User: The target is a pyrin domain-containing protein from Cyprinidae, possibly a single domain of it: MASVKRLLYDTLDDLEEGKLKRFKSFLREDGPIPASVLGKADATDTVDQMLDCLGPESAVKITLDILKKMNQNQLAKCLEDKHTEVVLSFGSEKKHTEGNPVADIGLRLPLYS

The starting design is a 68-residue minibinder: SRTMRVIRETARTLRRAKAIRDDAQVSVAMSTFERLRQDIRAGEPGSFQRLKRFNRLLRRFYERLKAQ

Folding the sequences together gives this model.
């Protein structure tokens, strides 16, 4: 999903200088990406690695979690809102297989009426 | 209140979408709805407008699901 890739690029580009290093530190602890890969990665490389290792939905989720830990709450809200728009607008029309964006989303919804 | 009405309508639309297709798209929508509810309870500025936009997106998504 090219739109998710763009969103992640824009999000990490909006981090102030020096905060990418902190983002990568959290990503090393919380994600499956080798530390040797992250140590050399700029923002673009970091996004590419997240997408390659995790897929688009998990990459967004871990990015949101890390941004919240870093007190980047407005950036996290912006990313989540834009990602929702992408997912709800075009999720069923991908060129690739209907990959499973399902996997790692564990959300309780307090539904009732 | 008007806010609670939109919250209830949004929750209903999510339940109906989930009944058709319980997949990652619905899970993303559920996560976003939970955050919007939290922001509304906290009184965050603009949260009702964000909820209304989300409701509109979700309703259009649901209509496409029904059409499949």
């Amino acid at each position: 999903m090219a739109s998710v890739k763009r969103l992640l690029y824009d999000t990490l580009d909006d981090l102030e200088e020096g905060k990418l290093k902190r983002f990568k530190s959290f990503l090393r602890e919380d994600g499956p990406i080798p530390a040797s890969v992250l140590g050399k990665a700029d923002a673009t490389d970091t996004v590419d690695q997240m997408l390659d290792c995790l897929g688009p939905e998990s990459a967004v989720k871990i990015t949101l979690d890390i941004l919240k830990k870093m007190n980047q709450n407005q950036l996290a809200k912006c990313l989540e809102d834009k990602h929702t728009e992408v997912v709800l607008s075009f999720g069923s029309e991908k060129k690739h297989t209907e990959g499973n964006p399902v996997a790692d989303i564990g959300l309780r919804l307090p539904l009732y009426s | 209140s008007r806010t609670m009405r939109v919250i209830r309508e949004t929750a209903r639309t999510l339940r109906r979408a989930k009944a058709i297709r319980d997949d990652a798209q619905v899970s993303v929508a559920m996560s976003t709805f939970e955050r919007l509810r939290q922001d509304i309870r906290a009184g965050e500025p603009g949260s009702f407008q964000r909820l209304k936009r989300f409701n509109r997106l979700l309703r259009r998504f649901y209509e496409r699901l029904k059409a499949q």

Where do they meet?

Reply: The binder's second and third helices lie against a mostly helical stretch of the target, from K77 to G91. At the charged end, binder D39 and E44 pair with target K77, R35 with E80, and R50 with D81. Further along, binder V28, T32, F54 and F61 cover the surface around target T84, V87 and L88. All structures and changes in binding here are computed, not measured.

User: The first round changes the binder's L to I at position 14, A to W at 24, Q to S at 25 and R to Y at 35. What happens?

Reply: The variant is predicted to bind far more weakly and cannot be placed reliably. Binder Q25 loses the side chain that hydrogen-bonds to target V87's backbone, and tyrosine cannot reproduce R35's salt bridge to target E80. L14 and A24 have no steady contacts to lose, but no mutation is isolated. The starting design remains the parent, the best so far.

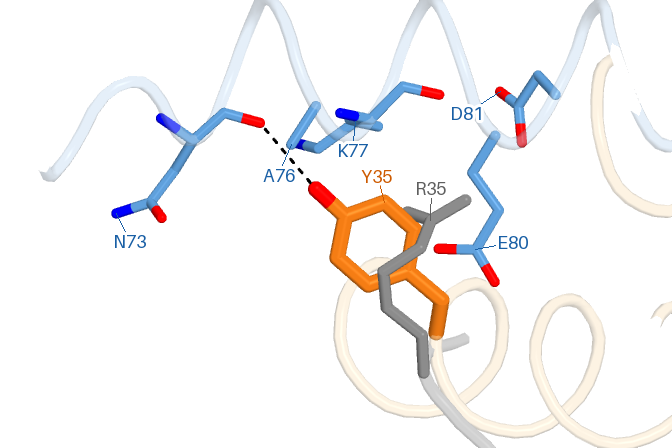
R to Y at position 35 is shown with the old side chain gray, the new one orange, and target residues including K77, E80 and D81 blue. Throughout, dashed lines are the polar contacts of just the one model drawn; the text goes by what most predictions agree on, which may be fewer bonds.

User: What about A to K at position 24, A to M at 29, E to L at 44 and F to M at 61?

Reply: The modelled interaction gets much weaker, leaving no dependable structure. In the parent, binder A29 and F61 rest against target L88, while E44 pairs with target K77. Disturbed packing or lost charge could contribute, though the effects cannot be separated.

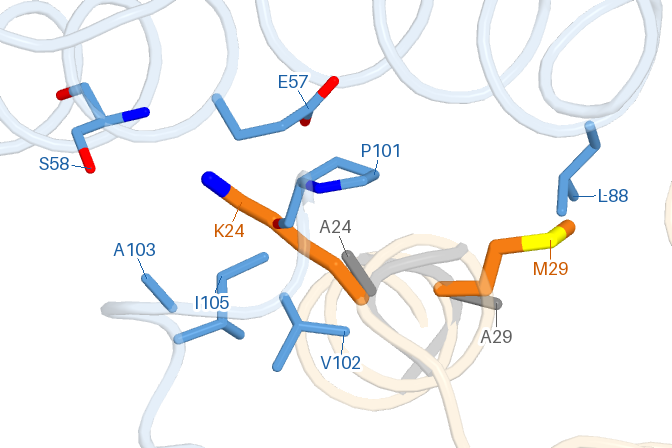
A to K at position 24 and A to M at 29 are overlaid on the parent's pose, near target L88, V102 and I105.

User: And D to M at position 23 with Q to K at 25?

Reply: This pair is predicted to be very damaging, and the binder's placement becomes uncertain. Binder D23 is a loop residue without a steady target partner, whereas Q25 touches target V87 and G91. A charged lysine may suit that spot poorly, but the loop mutation could also matter.

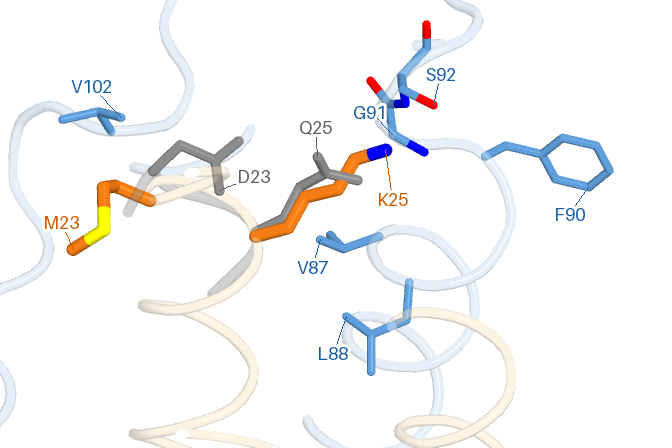
Q to K at position 25 and D to M at 23 are overlaid on the parent's pose, with target V87, F90 and G91.

User: How about A to I at position 11, V to W at 28, R to N at 35 and R to E at 50?

Reply: Predicted binding is far weaker, with no trustworthy arrangement. The binder gives up the arginines that pair with target E80 and D81, and puts a negative charge near those acids. Tryptophan might also crowd target H83, T84 and V87, where valine fits. Binder A11 has no steady contact.

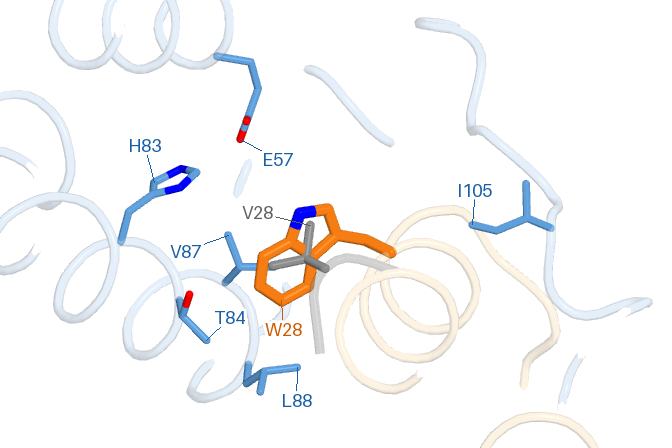
V to W at position 28 appears with target H83, T84 and V87.

User: What does L to N at position 57 do alone?

Reply: It is predicted to be severely damaging, and no reliable complex emerges. Binder L57, in the third helix, lies against target E85. A polar asparagine plausibly removes packing that this parent depends on. None of the mutations so far is carried forward.

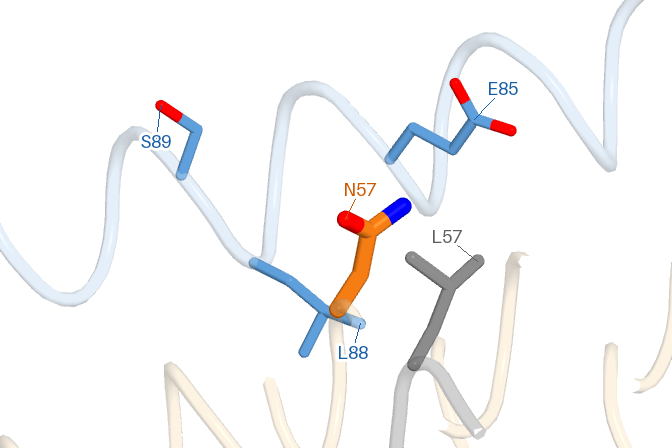
L to N at position 57 is shown beside target E85, L88 and S89.

User: And T to H at position 32?

Reply: This variant is predicted to bind more tightly and becomes the parent. The threonine, in the second helix, touches and hydrogen-bonds to target T84. Histidine keeps those interactions, reaches target E80 and D81, and hydrogen-bonds to D81. Its larger polar ring probably suits this acidic patch, even though the binder shifts and its D39 loses the salt bridge to target K77.

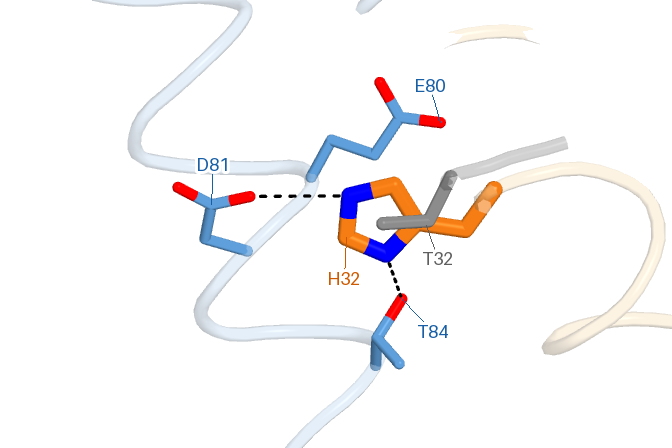
T to H at position 32 is shown with target E80, D81 and T84.

User: What comes of A to S at position 11?

Reply: The modelled interaction is about as strong as before. Neither side chain, in the first helix, steadily touches the target. A shift brings binder F54 against target L88 and R64 against S92 without evident benefit, so alanine stays.

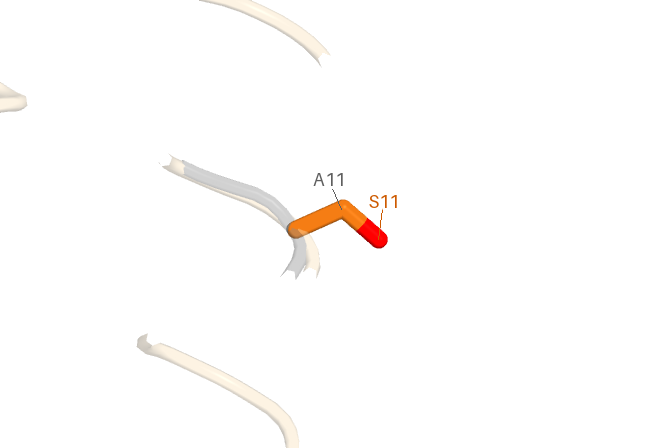
A to S at position 11 is shown with the parent overlaid on the new pose and no target residue close enough to draw.

User: What about V to F at position 28 with M to F at 30?

Reply: The pair is predicted to be advantageous, and both are carried forward. In this parent, binder V28 touches only target V87, while phenylalanine spreads across H83, T84 and V87. As the pose adjusts, binder H32 gains a hydrogen bond to target E80, and L57 meets target T84 and L88. Binder position 30 makes no steady contact either way, so F28's broad ring is the likelier contributor, though this round does not isolate it.

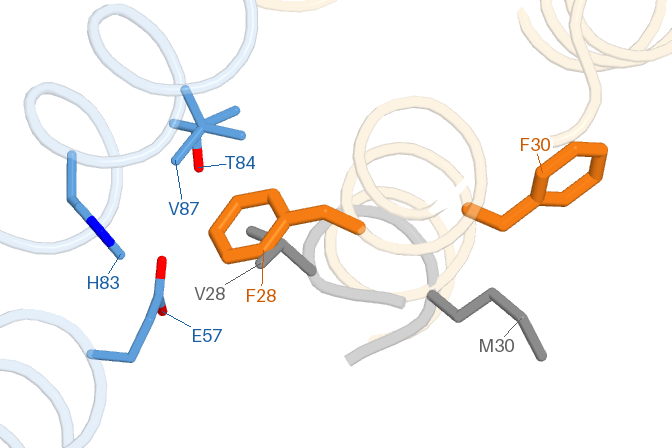
V to F at position 28 and M to F at 30 appear with target E57, H83, T84 and V87.

User: Suppose the round combines A to S at position 24, F to W at 28, E to D at 44 and R to E at 50?

Reply: The modelled interaction gets far weaker, and its geometry is uncertain. Reversing binder R50's charge could turn attraction to target D81 into repulsion. Tryptophan may be too bulky for F28's place, and aspartate has less reach toward target K77. Binder A24 only grazes target L109. Any combination could be responsible, and the parent stands.

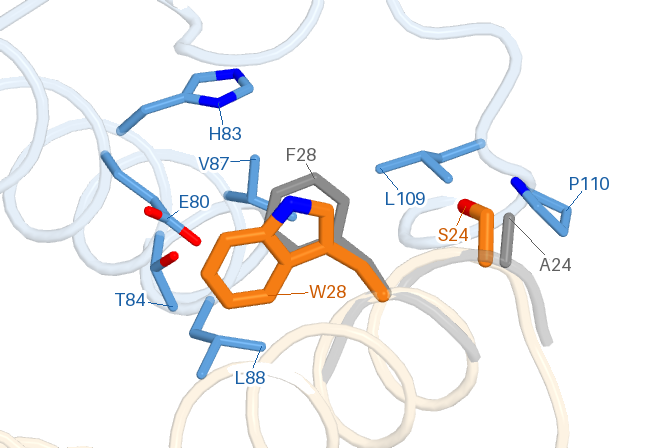
F to W at position 28 and A to S at 24 are overlaid on the parent's pose, near target H83, T84, V87 and L109.

User: And E to M at position 44?

Reply: That is predicted to be tolerated, with no real gain, so E44 stays. This binder loop residue loses its salt bridge to target K77, which methionine only brushes. Binder D39 pairs with K77 instead, which may compensate.

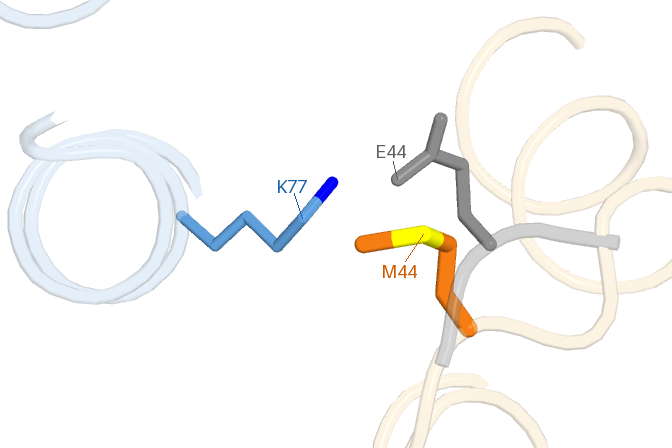
E to M at position 44 is shown beside target K77.

User: How does F to M at position 28 fare?

Reply: It is predicted to bind more weakly, so F28 is retained. Methionine reaches target T84 and V87 but misses H83. The binder shifts and gains some contacts, but its Q25 loses a hydrogen bond to target F90's backbone, and its R35 approaches the like-charged target K68. The flat aromatic ring appears to seat the helix better than a flexible chain.

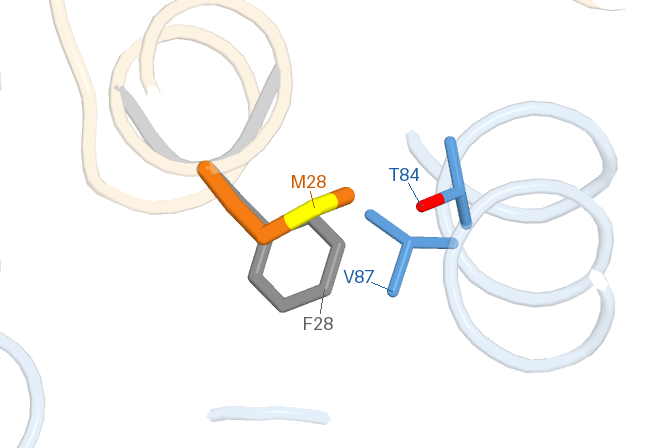
F to M at position 28 appears with target T84 and V87, the parent overlaid on the new pose.

User: What about Q to T at position 68?

Reply: Predicted binding is essentially unchanged, and the mutation is dropped. The pose moves, but the binder's terminal residue has no lasting target contact in either form.

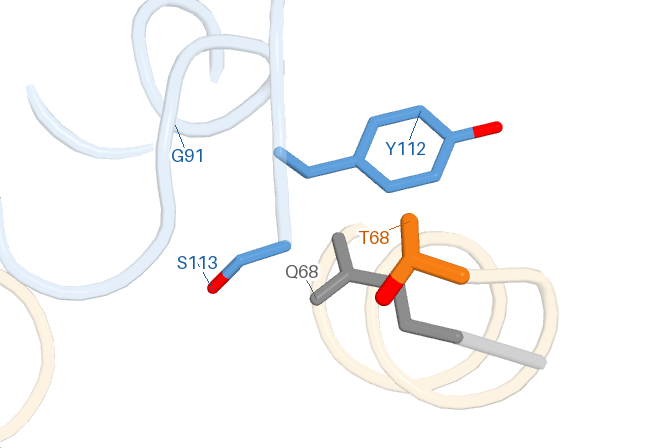
Q to T at position 68 is shown with target G91, Y112 and S113.

User: And D to N at position 22, R to M at 37, D to G at 39 and R to F at 53?

Reply: The modelled interaction gets stronger, and all four enter the parent. None of the replaced residues steadily touches the target, and among the new ones only F53 does, lying against target D81. The binder shifts, so its A29 and L57 lose their packing with target L88, and R64 leaves target S92. The added ring may help, but the contacts alone do not establish which mutation matters.

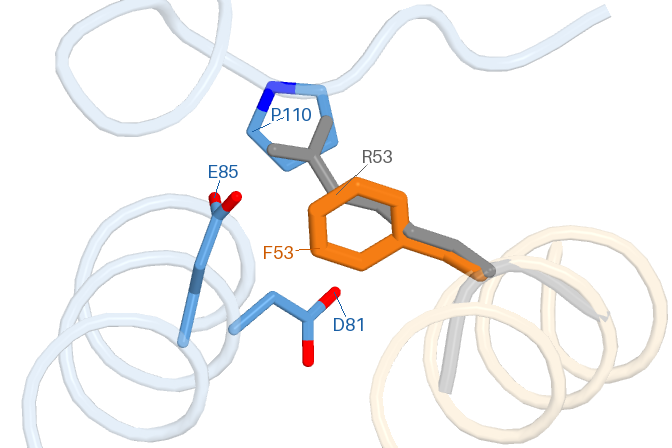
R to F at position 53 appears with target D81, E85 and P110, the parent overlaid on the new pose.

User: What does L to N at position 57 do in this parent?

Reply: Here it is predicted to be tolerated, with no advantage, so leucine stays. Asparagine keeps the contact with target E85 and loses the one with T84. The same mutation is very damaging in predictions for the starting design, suggesting that the mutations acquired since reduce reliance on L57.

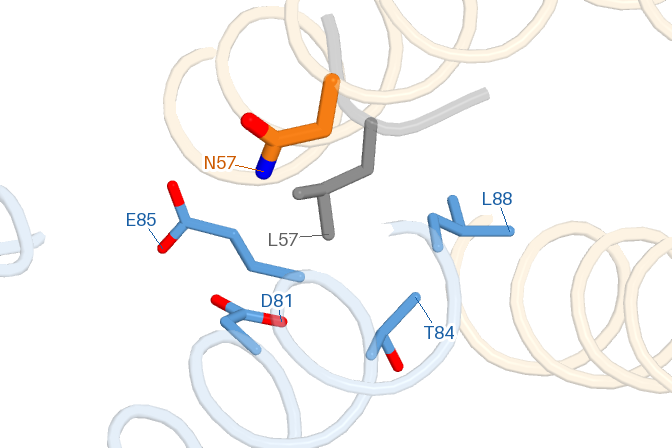
L to N at position 57 is shown among target D81, T84, E85 and L88.

User: How about E to L at position 44 with R to Y at 50?

Reply: The variant is predicted to bind far more weakly, lacks a reliable pose and is discarded. Binder E44 pairs with target K77, while R50 pairs with target E80 and D81 and touches K77 and Y112. Neutral replacements cannot form those salt bridges. With glycine now at binder position 39, the earlier substitute for E44 is also missing, which may add to the cost.

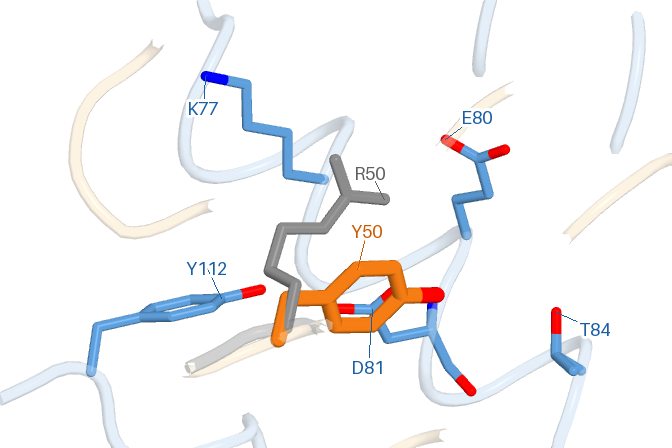
R to Y at position 50 is overlaid on the parent's pose, near target K77, E80, D81 and Y112.

User: And A to K at position 29 with P to E at 45?

Reply: Together they are predicted to be highly damaging, with no convincing placement, and neither is kept. Binder A29 lightly touches target L88, and P45 grazes target K77. Lysine may fit poorly beside the nonpolar leucine, or losing proline may alter the loop, but such slight contacts leave the cause open.

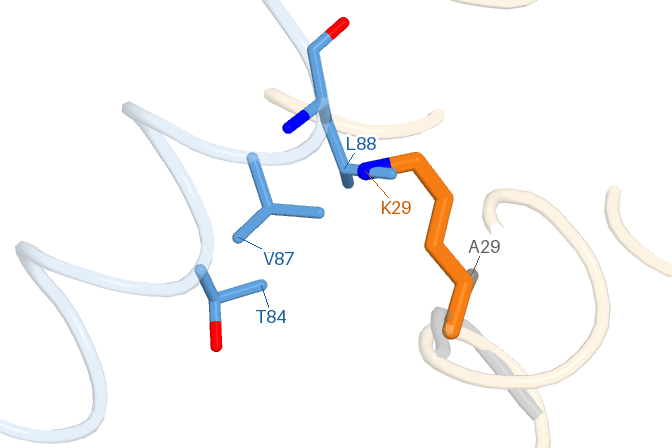
A to K at position 29 is overlaid on the parent's pose, beside target T84, V87 and L88.

User: What happens with Q to V at position 25?

Reply: The modelled interaction holds about level, so the parent stays. Valine rests against target G91 but cannot make glutamine's hydrogen bonds to the V87 and F90 backbone. Binder R64 also loses its bond to target L88. In possible compensation, the shifted binder's R21 bonds to target G91's backbone, and F61 and R64 meet target S92.

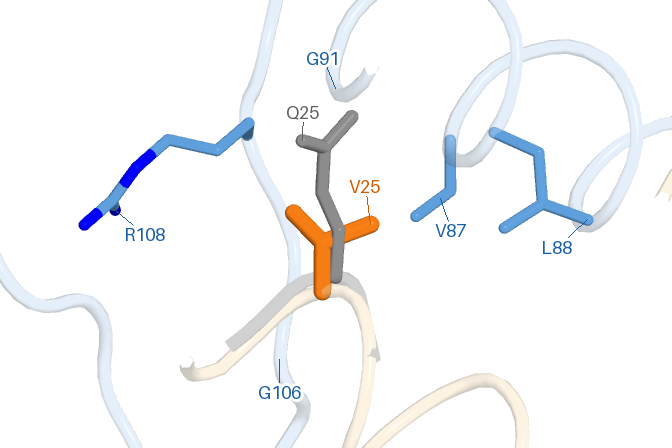
Q to V at position 25 appears with target V87, L88 and G91, the parent overlaid on the new pose.

User: Which design is best overall?

Reply: It carries H32, F28, F30, N22, M37, G39 and F53, has a confidently modelled interface, and is predicted to bind far more tightly than the start: SRTMRVIRETARTLRRAKAIRNDAQVSFAFSHFERLMQGIRAGEPGSFQRLKFFNRLLRRFYERLKAQ

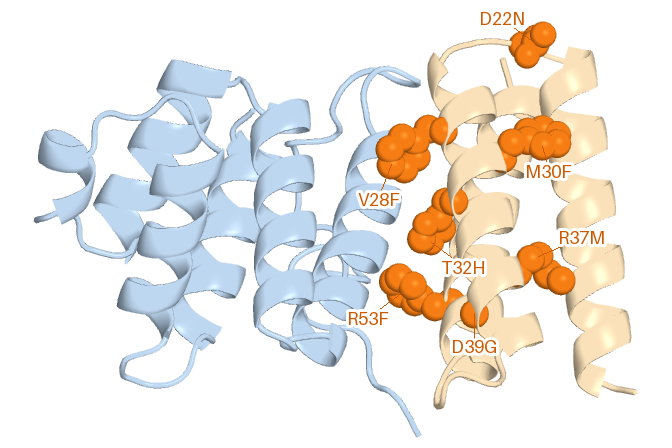
The final complex shows the target in pale blue and the binder in pale orange, with side chains that differ from the start as orange spheres.

User: What does this target want from a binder?

Reply: The predictions favor histidine at binder position 32, hydrogen-bonding to target E80, D81 and T84, and phenylalanine at 28, covering target H83, T84 and V87. Single mutations support both choices. They also appear to favor binder R35 and R50 facing the target's acids, though that evidence comes from combined mutations, and an acidic partner such as E44 for target K77.

Binder F53, F54, L57 and F61 supply nonpolar packing along target D81 to L88, while Q25 and R64 bond to the target backbone. Positions 25 and 57 each tolerate a substitution in the final design.

The predictions argue against methionine at 28 and, less specifically, against combinations that remove the arginine at 35 or 50, put tryptophan at 28, or bring lysine to 25 or 29 beside the target's nonpolar V87 and L88.